# Substitutions in a minibinder against a putative pterin-4-alpha-carbinolamine dehydratase

The target is a putative pterin-4-alpha-carbinolamine dehydratase from Pseudomonadota. Its binding site comprises a strand edge, a neighbouring helix and the adjoining loops. All structures and binding effects described here are computed, not measured.

Target sequence: MVTLAQEPCGRGQLAAALSETEIGALLDQVPAWRREGGRLVRDFAFADYHHTMAFVNAVAGVAHGCDHHPVLVVRYGSCRVEYTTHDCAGLSRKDFICAARVDELHPGCE

Starting binder, 77 residues: SRLKIKFELDDNEEEIKAMGKIALEMYLGFVKELKEAKESGKYSEDKVKELEILVQDNKDALENWLEELKKWKKRKA

This is the structural model for those sequences.
């Protein structure tokens, strides 16, 4: 069975707007994430800036692999990851696939 | 390959300095890795490309930190 994080999202995949029903089902698969201002958002906390920046660079790897880039809001000990899809002025399946891949960078290490 | 990074600097000069120091160290570390990878010839094209992206992303991050530092200094003035 293919998990959300394992779904292909890179080359040639178009980002289509999701219905509210589809968004609800996908949010259940990434329960640590929330909708905020039309974006898919999660906050990550770290012991210091060294760990914060290591995470930022790991997210860069996810973003480049998907060719889909979040906004990162970076503080000394935290990073907020915000996904949206400009082409559809909302959320697409790509946002949720990337969110699930970001979650794998931080499994049980909050 | 363009992360959009927004820094939010707390009003804590020591944390701000630590952020800048670490950002510079990471950038320079990836520059060194890329140079060594190219000079050795032992790494795949995919690995070299990955390092080039990391170098650019870390350069952009350092530049963004510098811009936020300037804004912070104006607020303290």
């Amino acid at each position: 069975m293919v998990t959300l994080a394992q779904e292909p999202c890179g080359r040639g995949q178009l980002a289509a707007a999701l219905s509210e029903t589809e968004i609800g089902a996908l949010l259940d698969q990434v329960p640590a994430w929330r909708r905020e201002g039309g974006r898919l958002v999660r906050d990550f906390a770290f012991a210091d800036y060294h760990h914060t920046m290591a995470f930022v660079n790991a997210v860069a790897g996810v973003a480049h692999g998907c060719d889909h880039h979040p906004v990162l809001v970076v503080r000394y000990g935290s990073c907020r990851v915000e996904y949206t899809t400009h082409d559809c002025a909302g959320l697409s399946r790509k946002d949720f696939i990337c969110a699930a891949r970001v979650d794998e960078l931080h499994p049980g290490c909050e | 390959s363009r992360l959009k990074i927004k820094f939010e600097l707390d009003d804590n000069e020591e944390e701000i300095k630590a952020m800048g120091k670490i950002a510079l160290e990471m950038y320079l570390g990836f520059v060194k890795e890329l140079k060594e990878a190219k000079e050795s010839g032992k790494y795949s094209e995919d690995k070299v490309k990955e390092l080039e992206i990391l170098v650019q992303d870390n350069k952009d991050a350092l530049e963004n930190w510098l811009e936020e530092l300037k804004k912070w200094k104006k607020r303290k003035a």

The binder's strand pairs with target strand V71–R75 through backbone hydrogen bonds. Its first helix lies against target Y49, H50, M53 and Y76, and its second meets target N57 and H64. Each trial makes substitutions in the working design, the best binder so far.

## 1. S1Q and F30S

According to the prediction, the S1Q/F30S variant binds worse than the starting design, which is retained. Binder Q1 gains packing and a backbone hydrogen bond with target H69, but position 30 loses its light contact with target N57, and binder N58 stops hydrogen-bonding to that residue. The losses may outweigh the gain, although neither substitution is isolated.

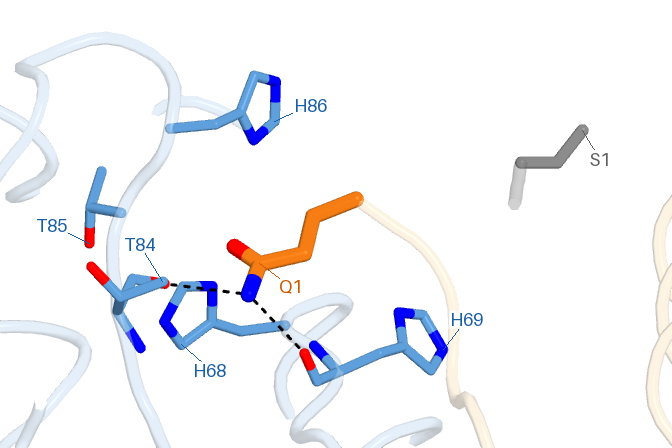
S1Q near target H68, H69 and T84–H86, with the old binder overlaid on the new pose (old side chain gray, new orange, target residues blue). The close-ups each come from a single predicted structure, whose polar contacts are dashed; the text follows the consensus of the predictions, so the two can differ.

## 2. A18E

In the A18E variant, predicted recognition of the target is better. Binder A18 only grazes target Y49 and Y76, whereas glutamate packs against Y76 and hydrogen-bonds to it. The longer reach probably explains the improvement, and A18E is carried forward.

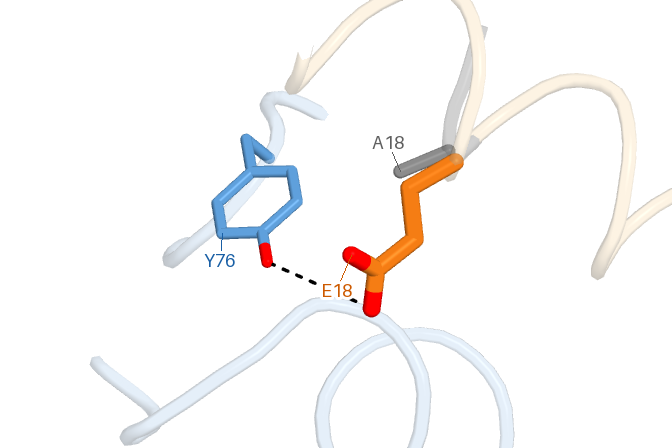
A18E beside target Y76.

## 3. L3M

Computed against the working design, L3M is neutral for binding. Binder L3 rests on target A60, P70 and L72; methionine keeps these contacts and extends to V59 and A63. Binder K4 gains a backbone hydrogen bond to target P70, while binder I5 loses packing on target L72. This nonpolar patch seems to accept either side chain, and leucine stays.

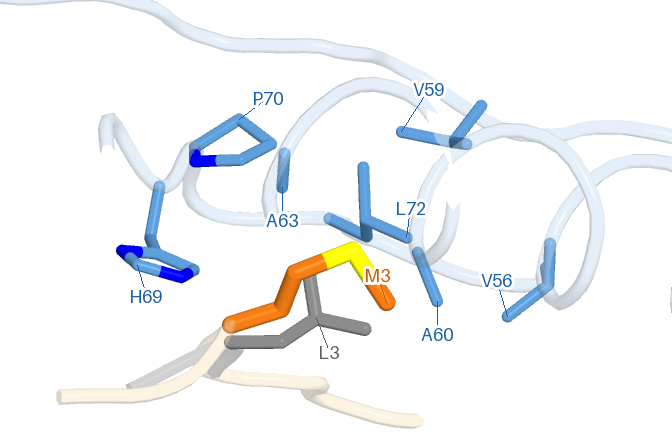
L3M among target V59, A60, A63, P70 and L72.

## 4. M19F

With M19F in place, modelled binding is far weaker than for the working design, so methionine stays. Both side chains pack against target Y49 and Y76, and phenylalanine also reaches R75. Nearby, binder F7 gains contact with target Y49, but binder I22 loses target M53. A rigid ring may fit poorly where flexible methionine can adapt to the tyrosines.

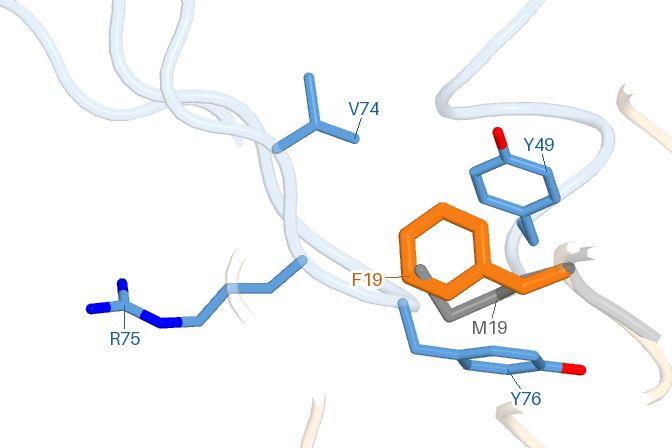
M19F with target Y49, V74, R75 and Y76.

## 5. E18I and L54D

The E18I/L54D variant is predicted to bind better than the working design, and both substitutions are adopted. Binder I18 gives up the hydrogen bond to target Y76 but packs on both Y49 and Y76. Binder position 54 exchanges marginal contact with target N57 and A60 for marginal contact with H64. Elsewhere, binder M19 gains packing while I22 and I53 lose some. This trial alone cannot apportion the benefit.

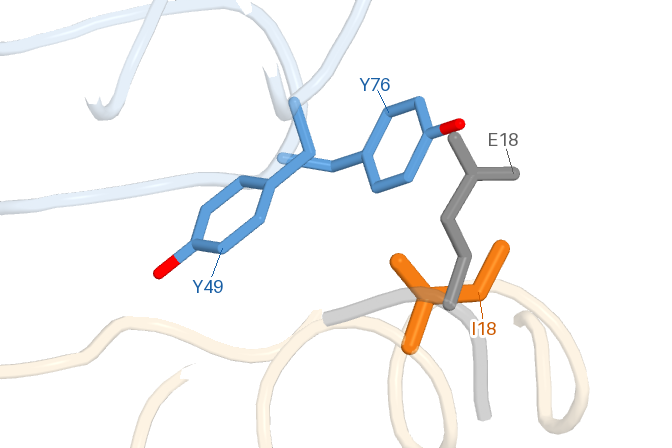
E18I beside target Y49 and Y76.

## 6. L3M

With L3M in this new background, predicted recognition is essentially unchanged. Methionine again keeps leucine's contacts, now adding target V59 and H69, and binder I22 regains target H50 and M53. A wider footprint again brings no evident advantage, and the substitution is set aside.

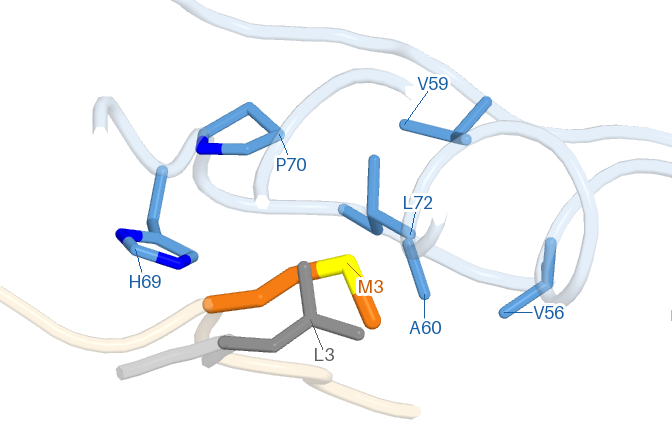
L3M among target V59, A60, H69, P70 and L72.

## 7. D54L

The computed effect of D54L on binding is strongly negative, and aspartate is retained. Binder D54 only brushes target H64, and the restored leucine only brushes target N57 and A60, so the contacts do not explain the size of the loss. A small, charged residue may suit these partly polar surroundings better. Because this reversion isolates position 54, it suggests that L54D drives the gain in trial 5.

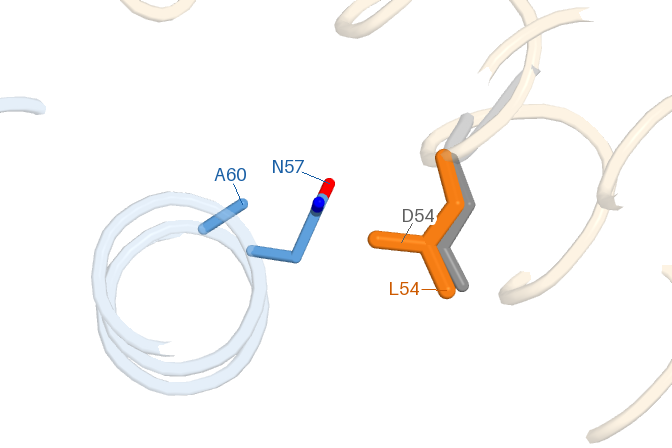
D54L near target N57 and A60, with the old binder overlaid on the new pose.

## 8. I22L

With I22L in place, binding is expected to be weaker than for the working design, which keeps isoleucine. Both isomers pack on target Y49, so the difference may lie in how their branching fits against the ring.

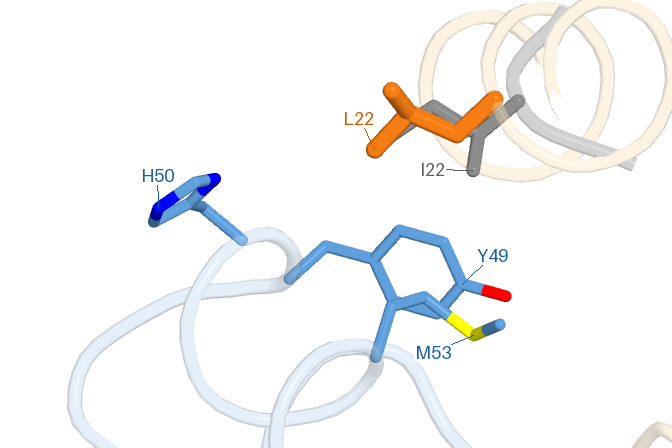
I22L with target Y49, H50 and M53.

## 9. F7I

According to the prediction, the F7I variant binds better than the working design, and it is carried forward. Either side chain packs on target V74, and the contact changes occur elsewhere. Binder S1 gains a hydrogen bond to target D67, binder F30 and I53 pack on target N57 and H64 respectively, and binder I18 loses target Y49. Isoleucine is smaller and favors strand geometry, which may let the whole binder settle more closely.

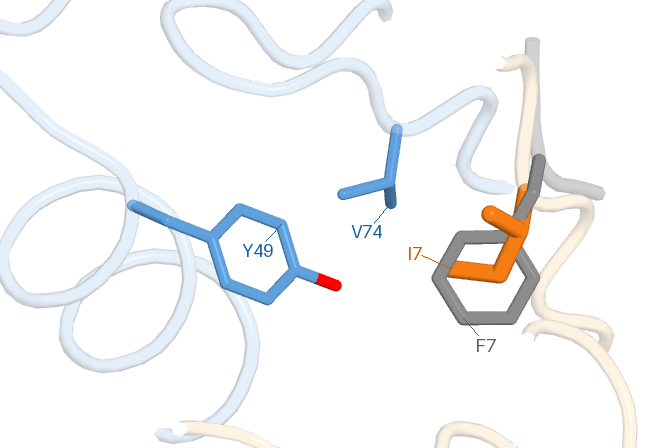
F7I beside target Y49 and V74.

## 10. R2K and D46E

In the R2K/D46E variant, modelled recognition is about the same, and neither substitution is kept. Both preserve charge at peripheral binder positions: residue 2 still skims target H69, and residue 46 makes no persistent contact. The hydrogen bond from binder S1 to target D67 disappears without apparent cost.

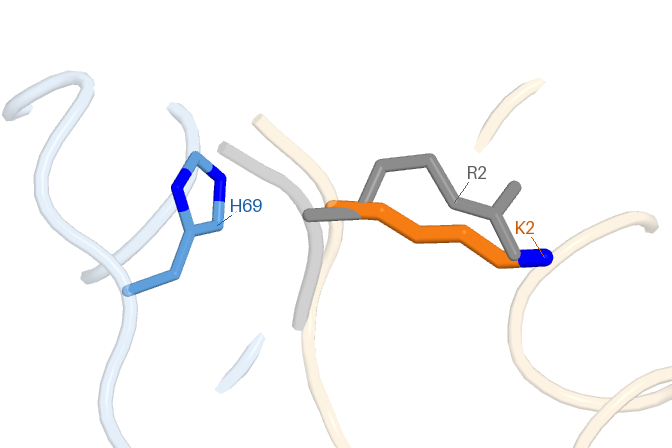
R2K near target H69.

## 11. I5A

Computed against the working design, I5A is negative for binding and is not adopted. Binder I5 lightly contacts target V56, L72 and V74. Alanine no longer reaches target V56, and binder K4 loses its packing on target V71. Isoleucine probably fills nonpolar space and steadies the binder strand despite its loose contacts.

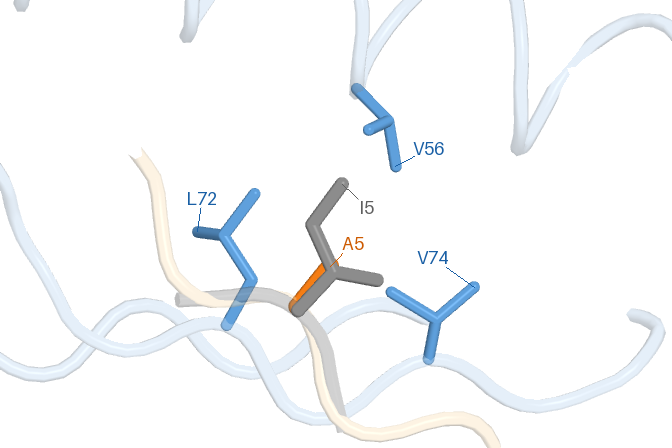
I5A facing target V56, L72 and V74.

## 12. K4V and E8Y

With K4V and E8Y in place, predicted binding is about the same, and the working design stands. Binder V4 retains packing on target V71, binder Y8 retains it on target V73 and R75, and both keep their backbone hydrogen bonds. Position 8 loses its salt bridge to target R75, which suggests that this charge pair is dispensable, at least in this combination.

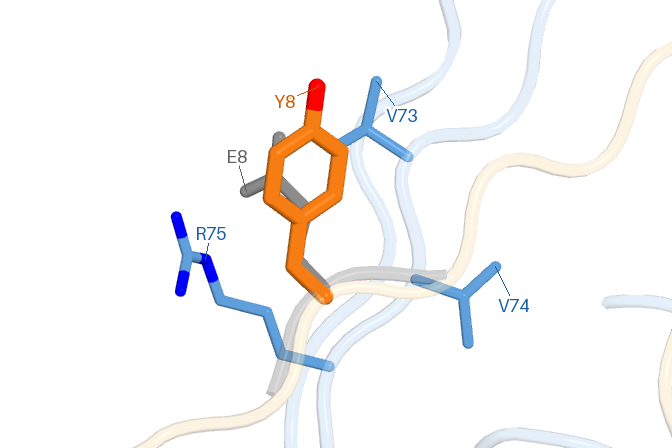
E8Y with target V73, V74 and R75.

## 13. S1N

The S1N variant is predicted to bind much like the working design, so serine stays. Asparagine loses the hydrogen bond to target D67 and only grazes H69, while binder K4 gains a backbone hydrogen bond to target P70. These changes may offset each other, or each may matter little.

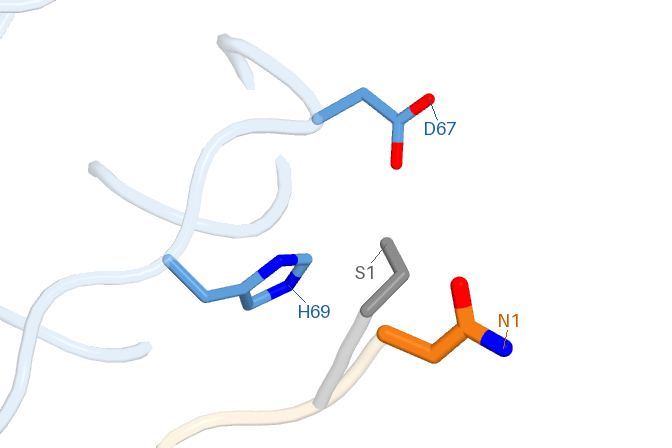
S1N near target D67 and H69.

## 14. K6V and F30Q

In the K6V/F30Q variant, computed recognition is intact but no better, and neither substitution is kept. Binder position 6 shifts its packing from target V71 to V73 while preserving backbone hydrogen bonds to target L72 and V74. Binder Q30 loses phenylalanine's contact with target N57, which appears nonessential here.

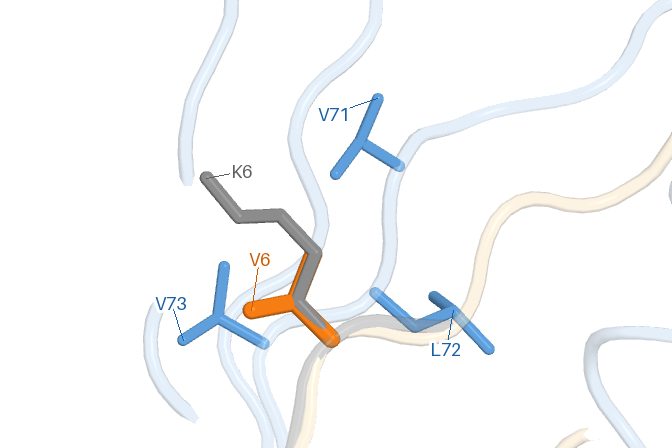
K6V alongside target V71, L72 and V73.

## 15. E15W and M19Y

The computed effect of E15W with M19Y on binding is strongly negative, and both are discarded. In the working design, binder E15 packs on target Y76, and binder M19 on target Y49 and Y76. The variant cannot be placed reliably, so its contacts are unknown. Crowding by the larger rings would agree with the M19F result, but neither substitution can be blamed alone.

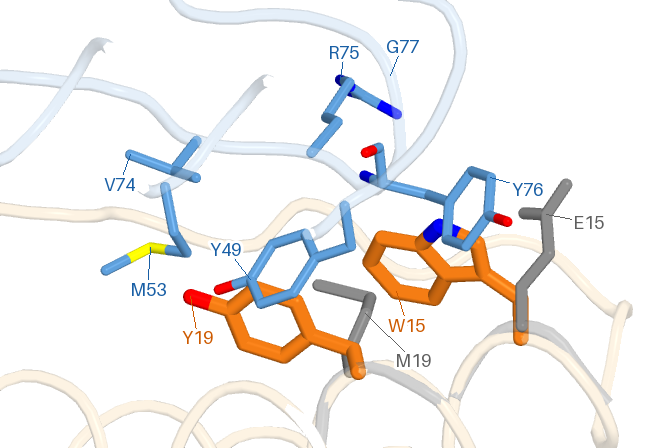
E15W and M19Y overlaid on the earlier design's pose, near target Y49, M53 and V74–G77.

## 16. E15D

With E15D in place, expected binding is about the same as for the working design, which keeps glutamate. Both acids pack on target Y76, so the shorter side chain apparently reaches far enough.

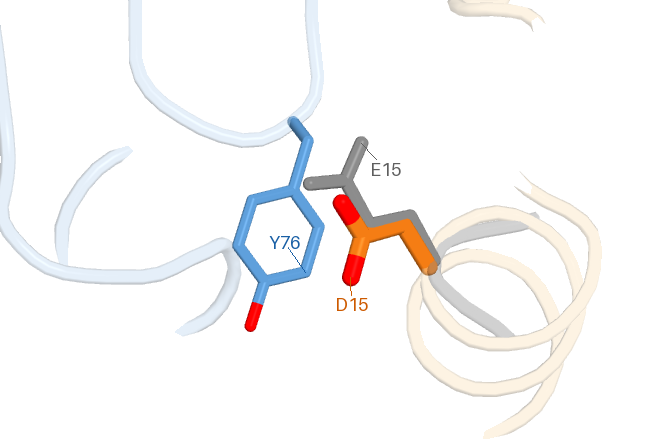
E15D beside target Y76.

## 17. R2D and K6A

According to the prediction, the R2D/K6A variant binds about as well as the working design, and it is not adopted. Binder D2 packs on target H69, which arginine only skims, but brings a like charge near target D67, whose hydrogen bond with binder S1 is lost. Binder A6 loses packing on target V71 yet keeps the backbone pairing, probably this position's main contribution.

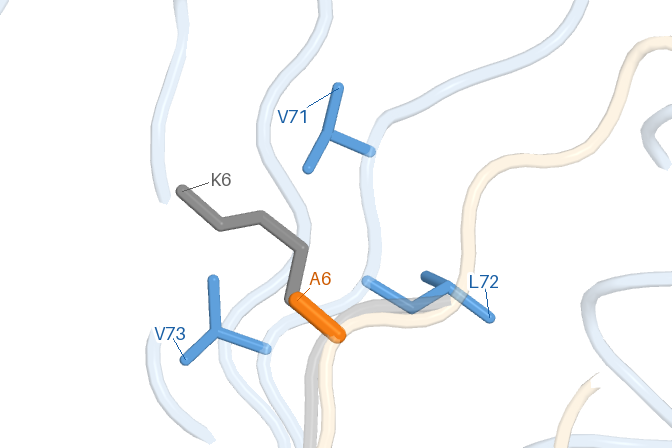
K6A alongside target V71, L72 and V73.

## The resulting design and the target's preferences

The best design is that of trial 9. It differs from the start by F7I, A18I and L54D and is predicted to bind far better, with a confidently modelled interface.

Final sequence: SRLKIKIELDDNEEEIKIMGKIALEMYLGFVKELKEAKESGKYSEDKVKELEIDVQDNKDALENWLEELKKWKKRKA

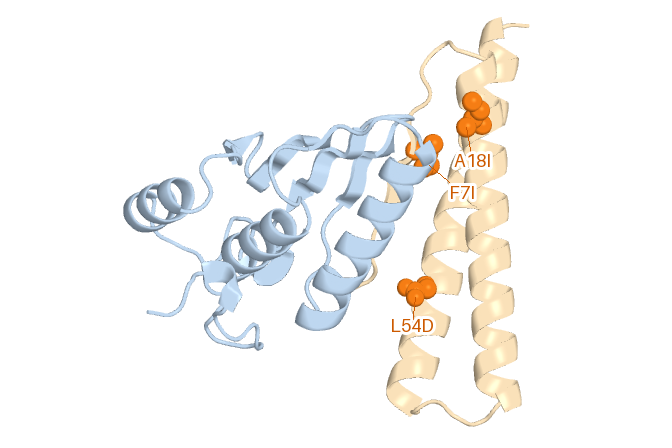
The final complex, with the target pale blue, the binder pale orange and the side chains changed by F7I, A18I and L54D as orange spheres.

The predictions favor a binder strand whose positions 4, 6 and 8 pair through the backbone with target L72 and V74. Those side chains tolerate change, whereas the intervening ones are more selective: isoleucine is preferred to alanine at 5 and to phenylalanine at 7. Leucine or methionine at binder position 3 covers target A60, P70 and L72.

Around target Y49 and Y76, the predictions favor binder M19 and I22, with either acid at 15. At binder position 18, glutamate improves on alanine; isoleucine also reaches target Y76 but is not shown to be superior. On the binder's second helix, aspartate is strongly preferred at 54, beside I53, D57 and N58, which engage target H64 and N57.

The predictions argue against leucine at binder positions 22 and 54 and aromatic rings at 19, and they give no reason to pursue additional contacts for their own sake.